Side-chain recognition between a minibinder and a putative NrdI protein

A lysine on a helix of the target, a putative NrdI protein from Bacilli, met four residues of the starting binder: three hydrophobic side chains lay against it, and a backbone group shared a hydrogen bond with it. The rest of the site combined acidic side chains with nonpolar patches of proline, leucine, isoleucine and valine. All structures and binding outcomes here were computed, and none was measured.

Target sequence: MAKIVYYSQTGQTRKYVHKVKQYQAIEITPSNFEIEMNEPFILVMPSYEPNIHPIVTDTAAEFLETKCNLTLCKGLFGVGNRNFANLFCITAKVLAKEYNLPLLHQLEFQGTASDVTKLEEELKLIEQI

Starting binder, 77 residues: MLFEQAVERLEKEGYDVSGLEEAGLEYVFEIDDYDFYVAESNGLYVSIASKKGSDRVDNVHVLDEKTYNIYKRIGNQ

Folding the sequences together gives this model.
């Protein structure tokens, strides 16, 4: 069964991913990122303020480079704040370039109902493959 | 010049920019309509974003060494 992997510093991303009740969500942190995945997953990354970009980027990069995790990552969701203009979802965009991963969706903060539906749809799609 | 604008912003924020003028800017990638550059000196790692067709700095962002190395890897692809 597909999984959600996410980083959350202020709780906004955590609130968003837990609105998707049908799928297990796994949190990564700077101190707990060496988690070996055994199922396909979507990685949900915040970048809604500039000062968290380096630590979120580092944590996600180390997680993706653990064992076979990169091969199981089917795409990224960016969580941002449009008030940061060209920095909107910068962490997800940088990671998408580094690892050649699709950036499947971008949303703000906890997301709307439409953003929750989008995550559910993408998880369902990666299970059908 | 982009470099001079970036140094001015960093000094305004209180960073030690000594050596950055000698280090120079390195282009690494484009995201959306922005070109991204990096620079490093004396343990200060920065990225600079400038909209294509502009000679203005839109953003200066302080990085850590690991994220700076990721930017460099993207630029070397």

That lysine was K97. The binder laid its first strand along target K93 and K97, its fourth strand near target P50 and H53, and its second helix across the acidic target residues D58, E62, E65 and E98. Each trial altered the running best, initially the starting design, and substitutions were kept only when they improved on it.

In trial 1, the variant with Y to S at position 34 and R to Y at position 73 was predicted to bind less strongly. It could not be placed reliably on the target. Binder Y34 had rested against target N86, and binder R73 had paired with target E65 and E98, so lost bulk or lost charge could have been responsible.

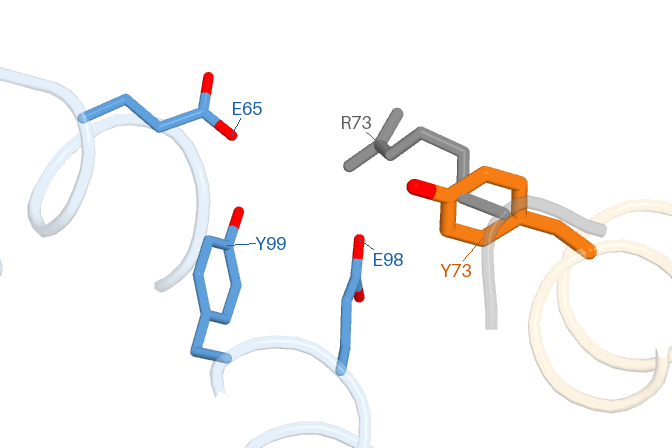
R to Y at position 73 near target E65, E98 and Y99, with the old side chain gray, the new one orange and target residues blue. Dashes in these pictures mark polar contacts in a single prediction; only those that persist from model to model count as bonds in the text.

Trial 2, F to I at position 29 with E to K at position 30, gave a predicted loss in affinity and an uncertain pose. Both original residues had engaged target K97, one through its ring and the other through its backbone. A new lysine so close to it may have been repelled.

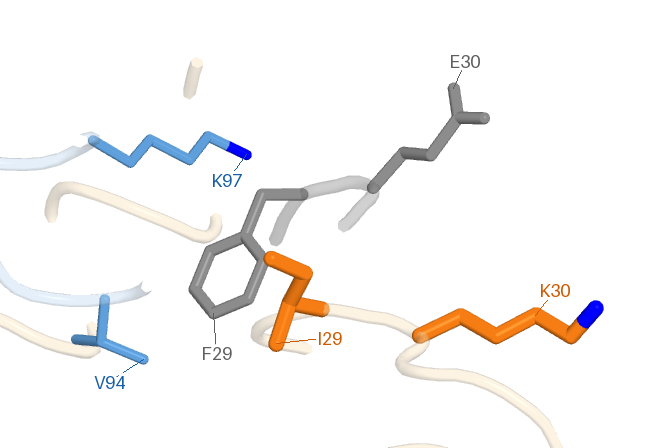
F to I at position 29 and E to K at position 30, beside target V94 and K97.

Carrying L to N at position 63 and D to F at position 64, the binder of trial 3 was impaired in modelled binding. In the original loop, L63 had grazed target H53 and P54, while D64 lay against P54 and near the like charge of target D58. No dependable pose emerged to explain the result.

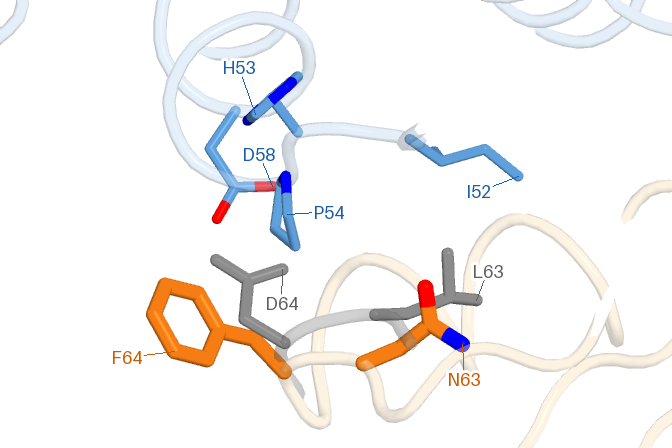
L to N at position 63 and D to F at position 64, near target H53, P54 and D58.

In trial 4, E to W at position 30 with D to Q at position 32 was expected to weaken binding. The new contacts were uncertain, but neutral glutamine could not reproduce the salt bridge between binder D32 and target K93.

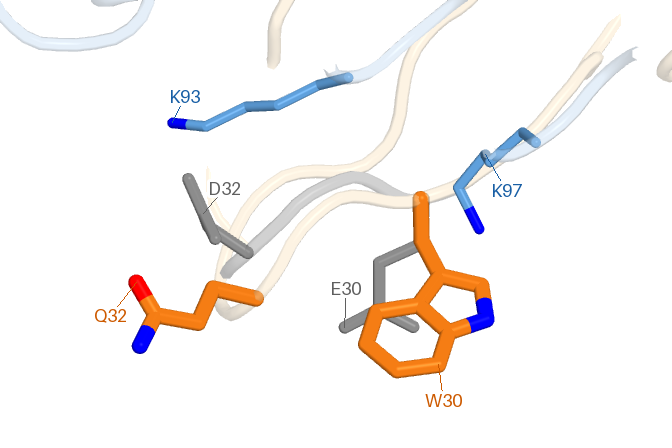
E to W at position 30 and D to Q at position 32, laid onto the earlier pose beside target K93 and K97.

Trial 5 paired N to I at position 59 with T to W at position 67, for a computed loss in affinity and no settled pose. Binder N59 had touched target L87. Binder T67 had fitted against target P54 and T57 while hydrogen bonding to D58 and the P54 backbone, a niche probably too small for tryptophan.

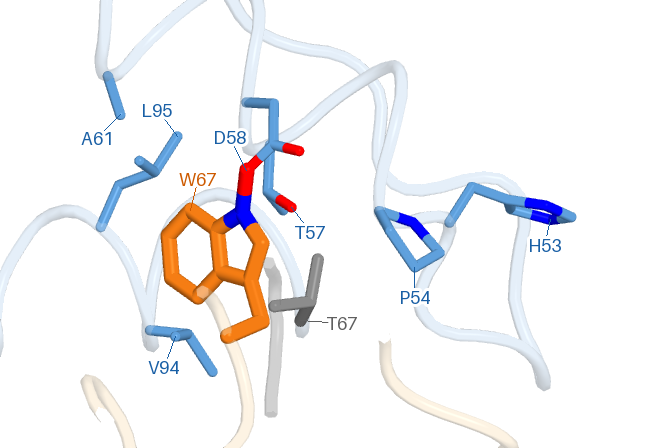
T to W at position 67, among target P54, T57 and D58.

With N to Q at position 59 and H to N at position 61, the binder of trial 6 was poorer in predicted binding, and its placement was unclear. Binder H61 had lain against target P50 and H53 and hydrogen bonded to the P50 backbone. The smaller asparagine may have covered those rings less well.

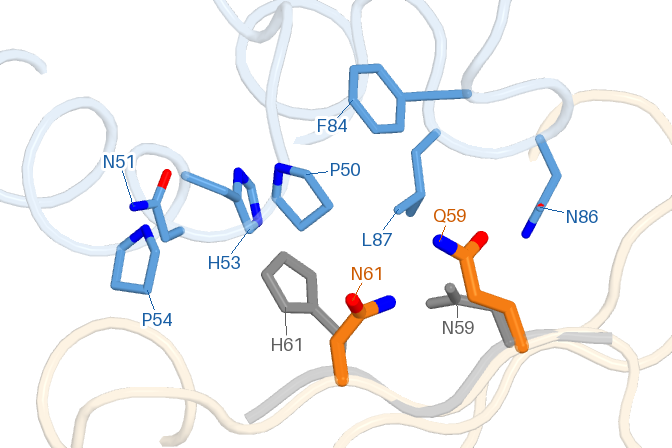
N to Q at position 59 and H to N at position 61, laid onto the earlier pose near target P50, H53 and L87.

The trial 7 variant, L to N at position 63 with D to K at position 64, was predicted to bind less strongly. Lysine might have complemented target D58, but no reliable arrangement was found. Because trial 3 shared the asparagine, neither result could be assigned to position 64.

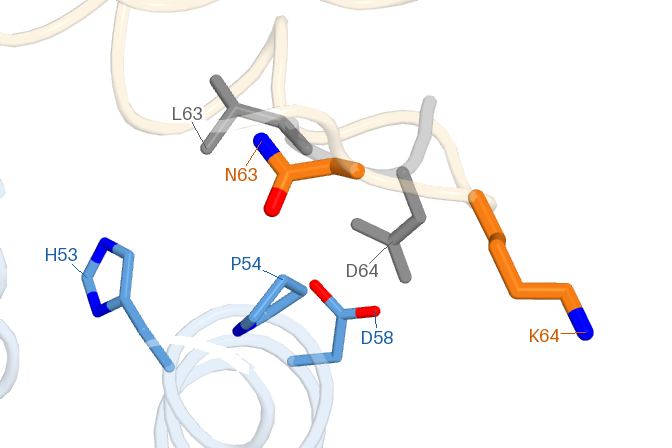
L to N at position 63 and D to K at position 64, laid onto the earlier pose near target H53, P54 and D58.

Trial 8, T to D at position 67 with R to F at position 73, brought a modelled loss in affinity. The pose was unresolved, but adding a carboxylate near target D58 and removing the partner of target E65 and E98 plausibly made the helix a poorer match for this acidic surface.

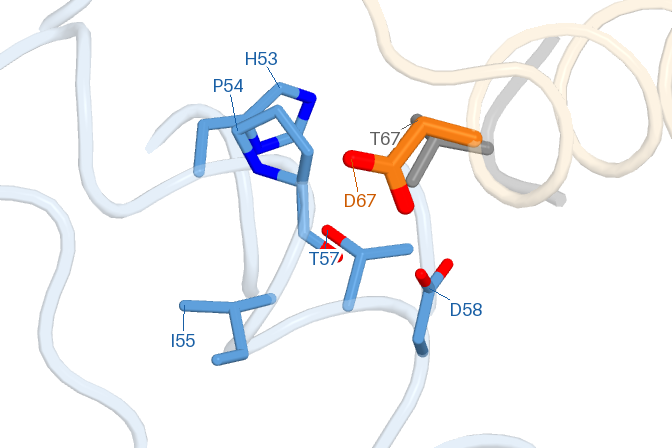
T to D at position 67, laid onto the earlier pose beside target P54, T57 and D58.

Carrying H to M at position 61 and D to S at position 64, the binder of trial 9 was greatly improved in predicted binding and became the running best. Flexible, nonpolar methionine gave up the histidine's hydrogen bond but still covered target P50 and H53, and also reached L87. Serine replaced a like-charge encounter with a hydrogen bond to target D58, and binder K66 gained a salt bridge to target E65. Either substitution or both could have supplied the gain.

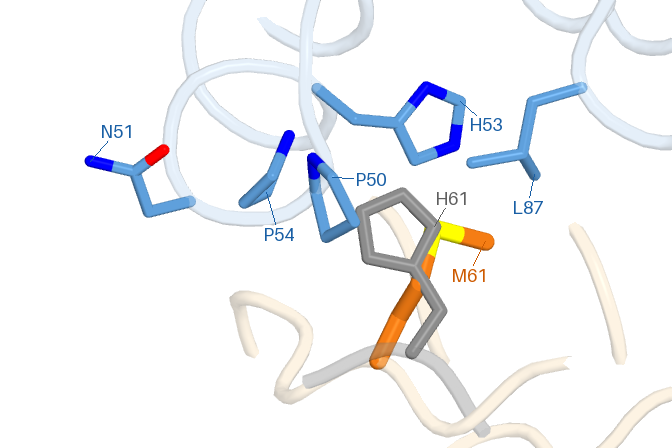
H to M at position 61, near target P50, H53 and L87.

In trial 10, the variant with T to K at position 67 and I to K at position 74 was expected to bind far less strongly. Binder K67 formed a salt bridge with target D58 in place of the threonine's hydrogen bonds. Binder K74 exchanged packing against target V94, K97 and E98 for hydrogen bonds to N100 and the K97 backbone. The binder shifted, and its M61 left target P50, H53 and L87, suggesting that the new polar contacts did not repay the lost fit.

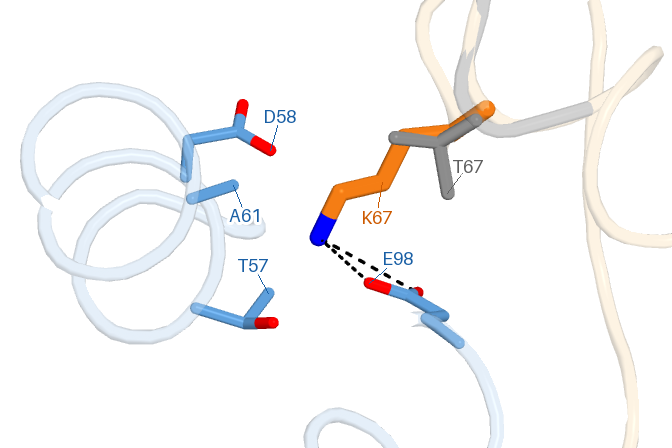
T to K at position 67 near target D58 and E98, with the old binder laid onto the new pose.

Trial 11, M to N at position 1 with S to D at position 64, gave a large computed loss in affinity. The aspartate again faced target D58 with a like charge, and both the serine's hydrogen bond and the bridge from binder K66 to target E65 disappeared. Position 1 made no persistent contact in either form, so position 64 was the likelier cause.

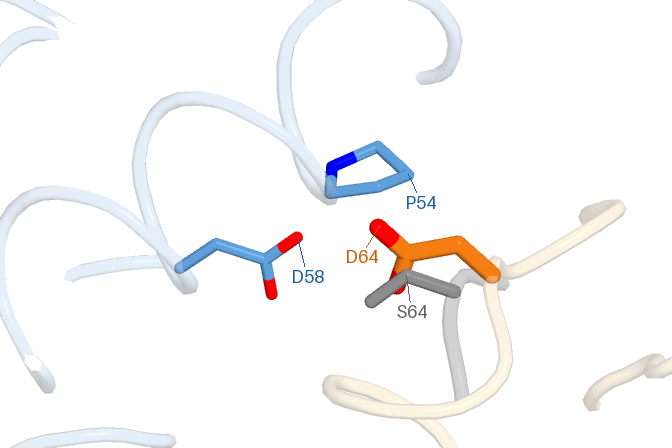
S to D at position 64, beside target P54 and D58.

With T to D at position 67 and I to L at position 74, the binder of trial 12 was severely impaired in modelled binding and lacked a trustworthy pose. As in trial 8, an acid replaced a hydrogen-bonding partner of target D58 and may have been repelled, although the leucine could also have contributed.

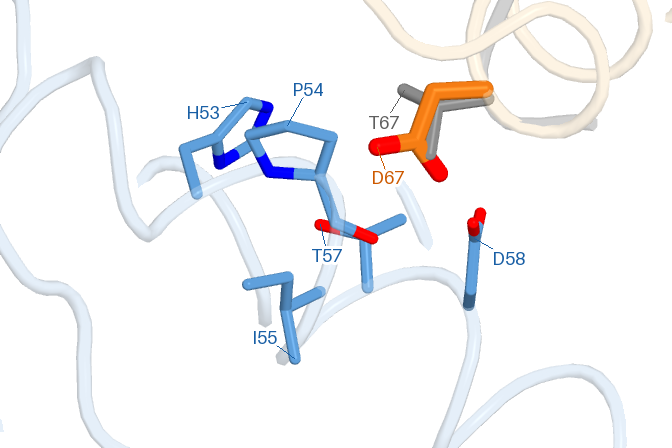
T to D at position 67, laid onto the earlier pose near target P54, T57 and D58.

The trial 13 variant, N to L at position 59 with Q to R at position 77, was predicted to bind more strongly and became the running best. Binder L59 lay against target P50 instead of L87, which binder M61 also ceased to touch. Where glutamine had only brushed the target, the terminal arginine hydrogen bonded to the backbones of target K97 and E98 and formed a salt bridge with E98. Both new pairings were chemically apt, and their effects were not separated.

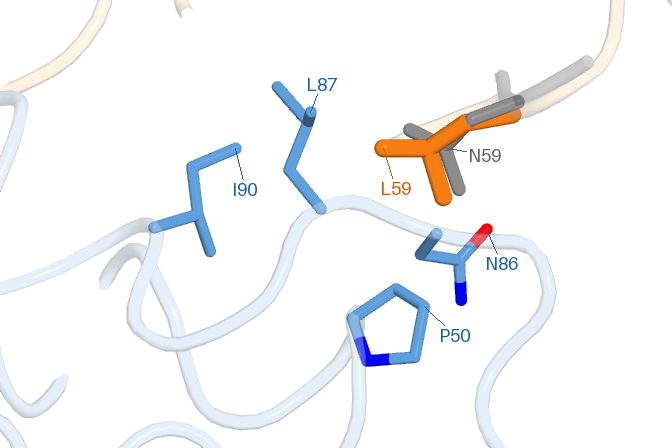
N to L at position 59, among target P50, L87 and I90.

Trial 14 combined Y to W at position 34 with L to T at position 63, for a predicted loss in affinity. Tryptophan kept the tyrosine's contact with target L87 and added a hydrogen bond to the N86 backbone, while threonine settled against target P54. However, binder F29 and E30 lost target K97 and binder L59 lost target P50, which apparently outweighed those gains.

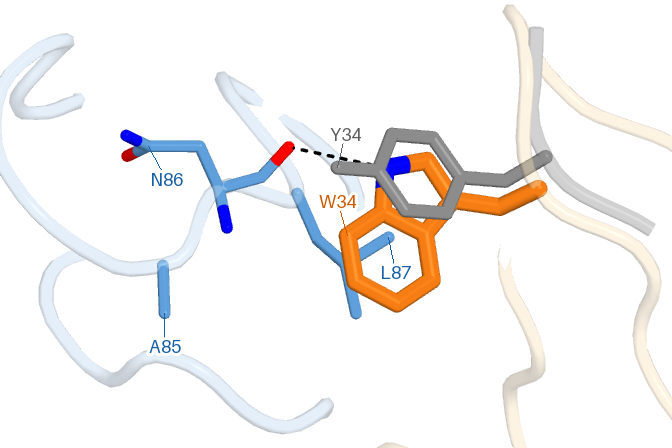
Y to W at position 34, beside target A85, N86 and L87.

Carrying I to L at position 74 and R to Q at position 77, the binder of trial 15 was much poorer in computed binding. Leucine still met target K97 and E98, but glutamine kept none of the arginine's interactions, and binder F29 and E30 parted from K97. This pointed toward the arginine's importance without clearing the leucine.

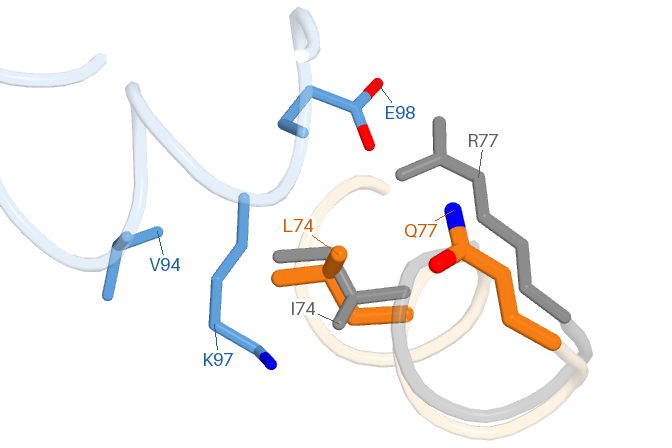
I to L at position 74 and R to Q at position 77, near target V94, K97 and E98.

In trial 16, I to F at position 31 with I to V at position 70 was expected to weaken binding greatly, and no convincing pose was obtained. Binder I31 had rested against target K93 and K97, where a ring may have been too bulky. Valine also offered less reach toward target E98 than binder I70 had.

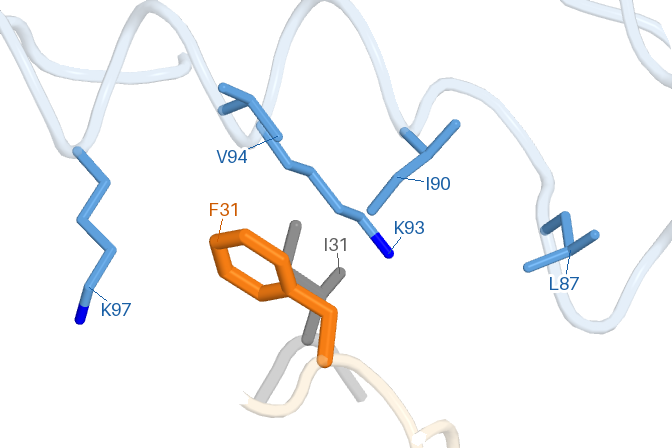
I to F at position 31, among target I90, K93, V94 and K97.

Trial 17, F to P at position 36 with R to K at position 77, produced a large modelled loss in affinity. Proline, generally a poor fit for strands, lost the phenylalanine's contacts with target L87 and I90, and binder L59 left target P50. Lysine preserved the hydrogen bonds to the target backbone but not the salt bridge to E98. Either change could have been costly.

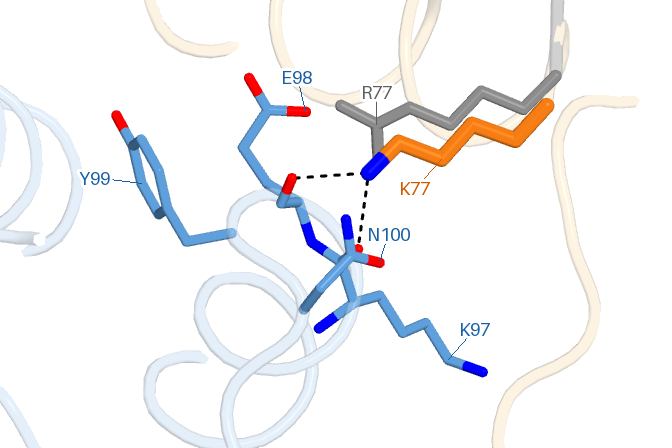
R to K at position 77, beside target K97 and E98.

With Y to I at position 34 and V to L at position 62, the binder of trial 18 was impaired in predicted binding. Isoleucine touched target N86 instead of L87, while position 62 still only skimmed target P54. Binder I31 gained contact with target V94, but binder E30 lost its backbone hydrogen bond to target K97, as in trial 14. The tyrosine may have helped seat the neighboring strand.

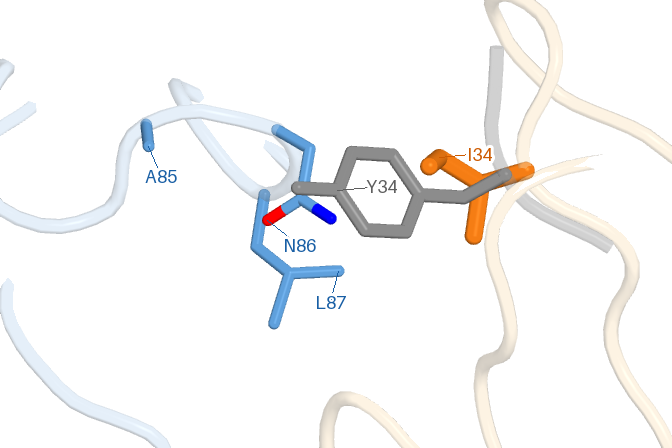
Y to I at position 34, beside target A85, N86 and L87.

The trial 19 variant, I to D at position 31 with T to M at position 67, was predicted to bind far less strongly. Methionine touched target T57 and L95 but lacked the threonine's hydrogen bonds. Aspartate gave up the packing against target K93 and K97, and binder F29, E30 and D32 also lost their links to those lysines. New contacts, including one from binder D33 to target N86, apparently did not compensate.

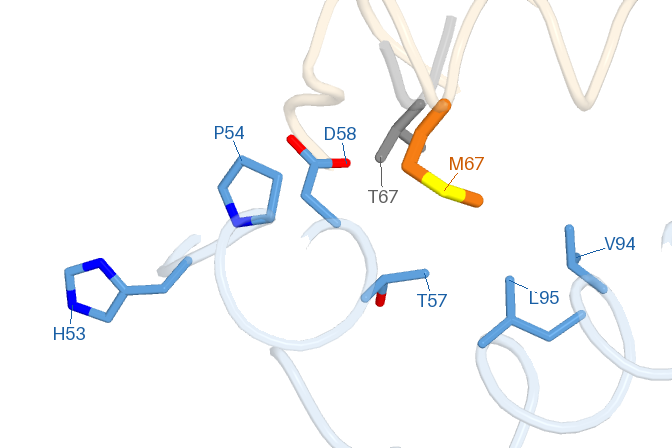
T to M at position 67, among target P54, T57, D58 and L95.

The best design overall was that of trial 13, with predicted binding far better than the start. It carried N to L at position 59, H to M at position 61, D to S at position 64 and Q to R at position 77.

Final binder: MLFEQAVERLEKEGYDVSGLEEAGLEYVFEIDDYDFYVAESNGLYVSIASKKGSDRVDLVMVLSEKTYNIYKRIGNR

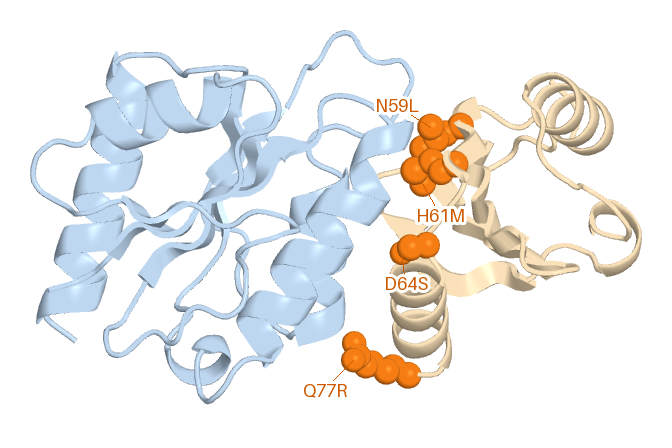
The whole final complex, with the target pale blue, the binder pale orange and side chains that differ from the start as orange spheres.

The predictions favored a binder that met the target's hydrocarbon surfaces with nonpolar or aromatic side chains: F29, I31 and I74 around target K97, Y34 and F36 at the target's L87 and I90 patch, and L59 and M61 over target P50. Polar contacts completed the fit, with the binder's E30 backbone bonded to target K97, its D32 paired with target K93 and its Y71 bonded to target H53. Target D58 was best served by small, neutral hydroxyl side chains, binder S64 and T67, and target E62, E65 and E98 by the positive charges of binder K66, R73 and R77. Because substitutions came in pairs, each preference remained an inference. Within that limit, the predictions argued against acids beside target D58, large or charged residues at position 67, proline in the second strand, and local gains that loosened the first strand from target K97.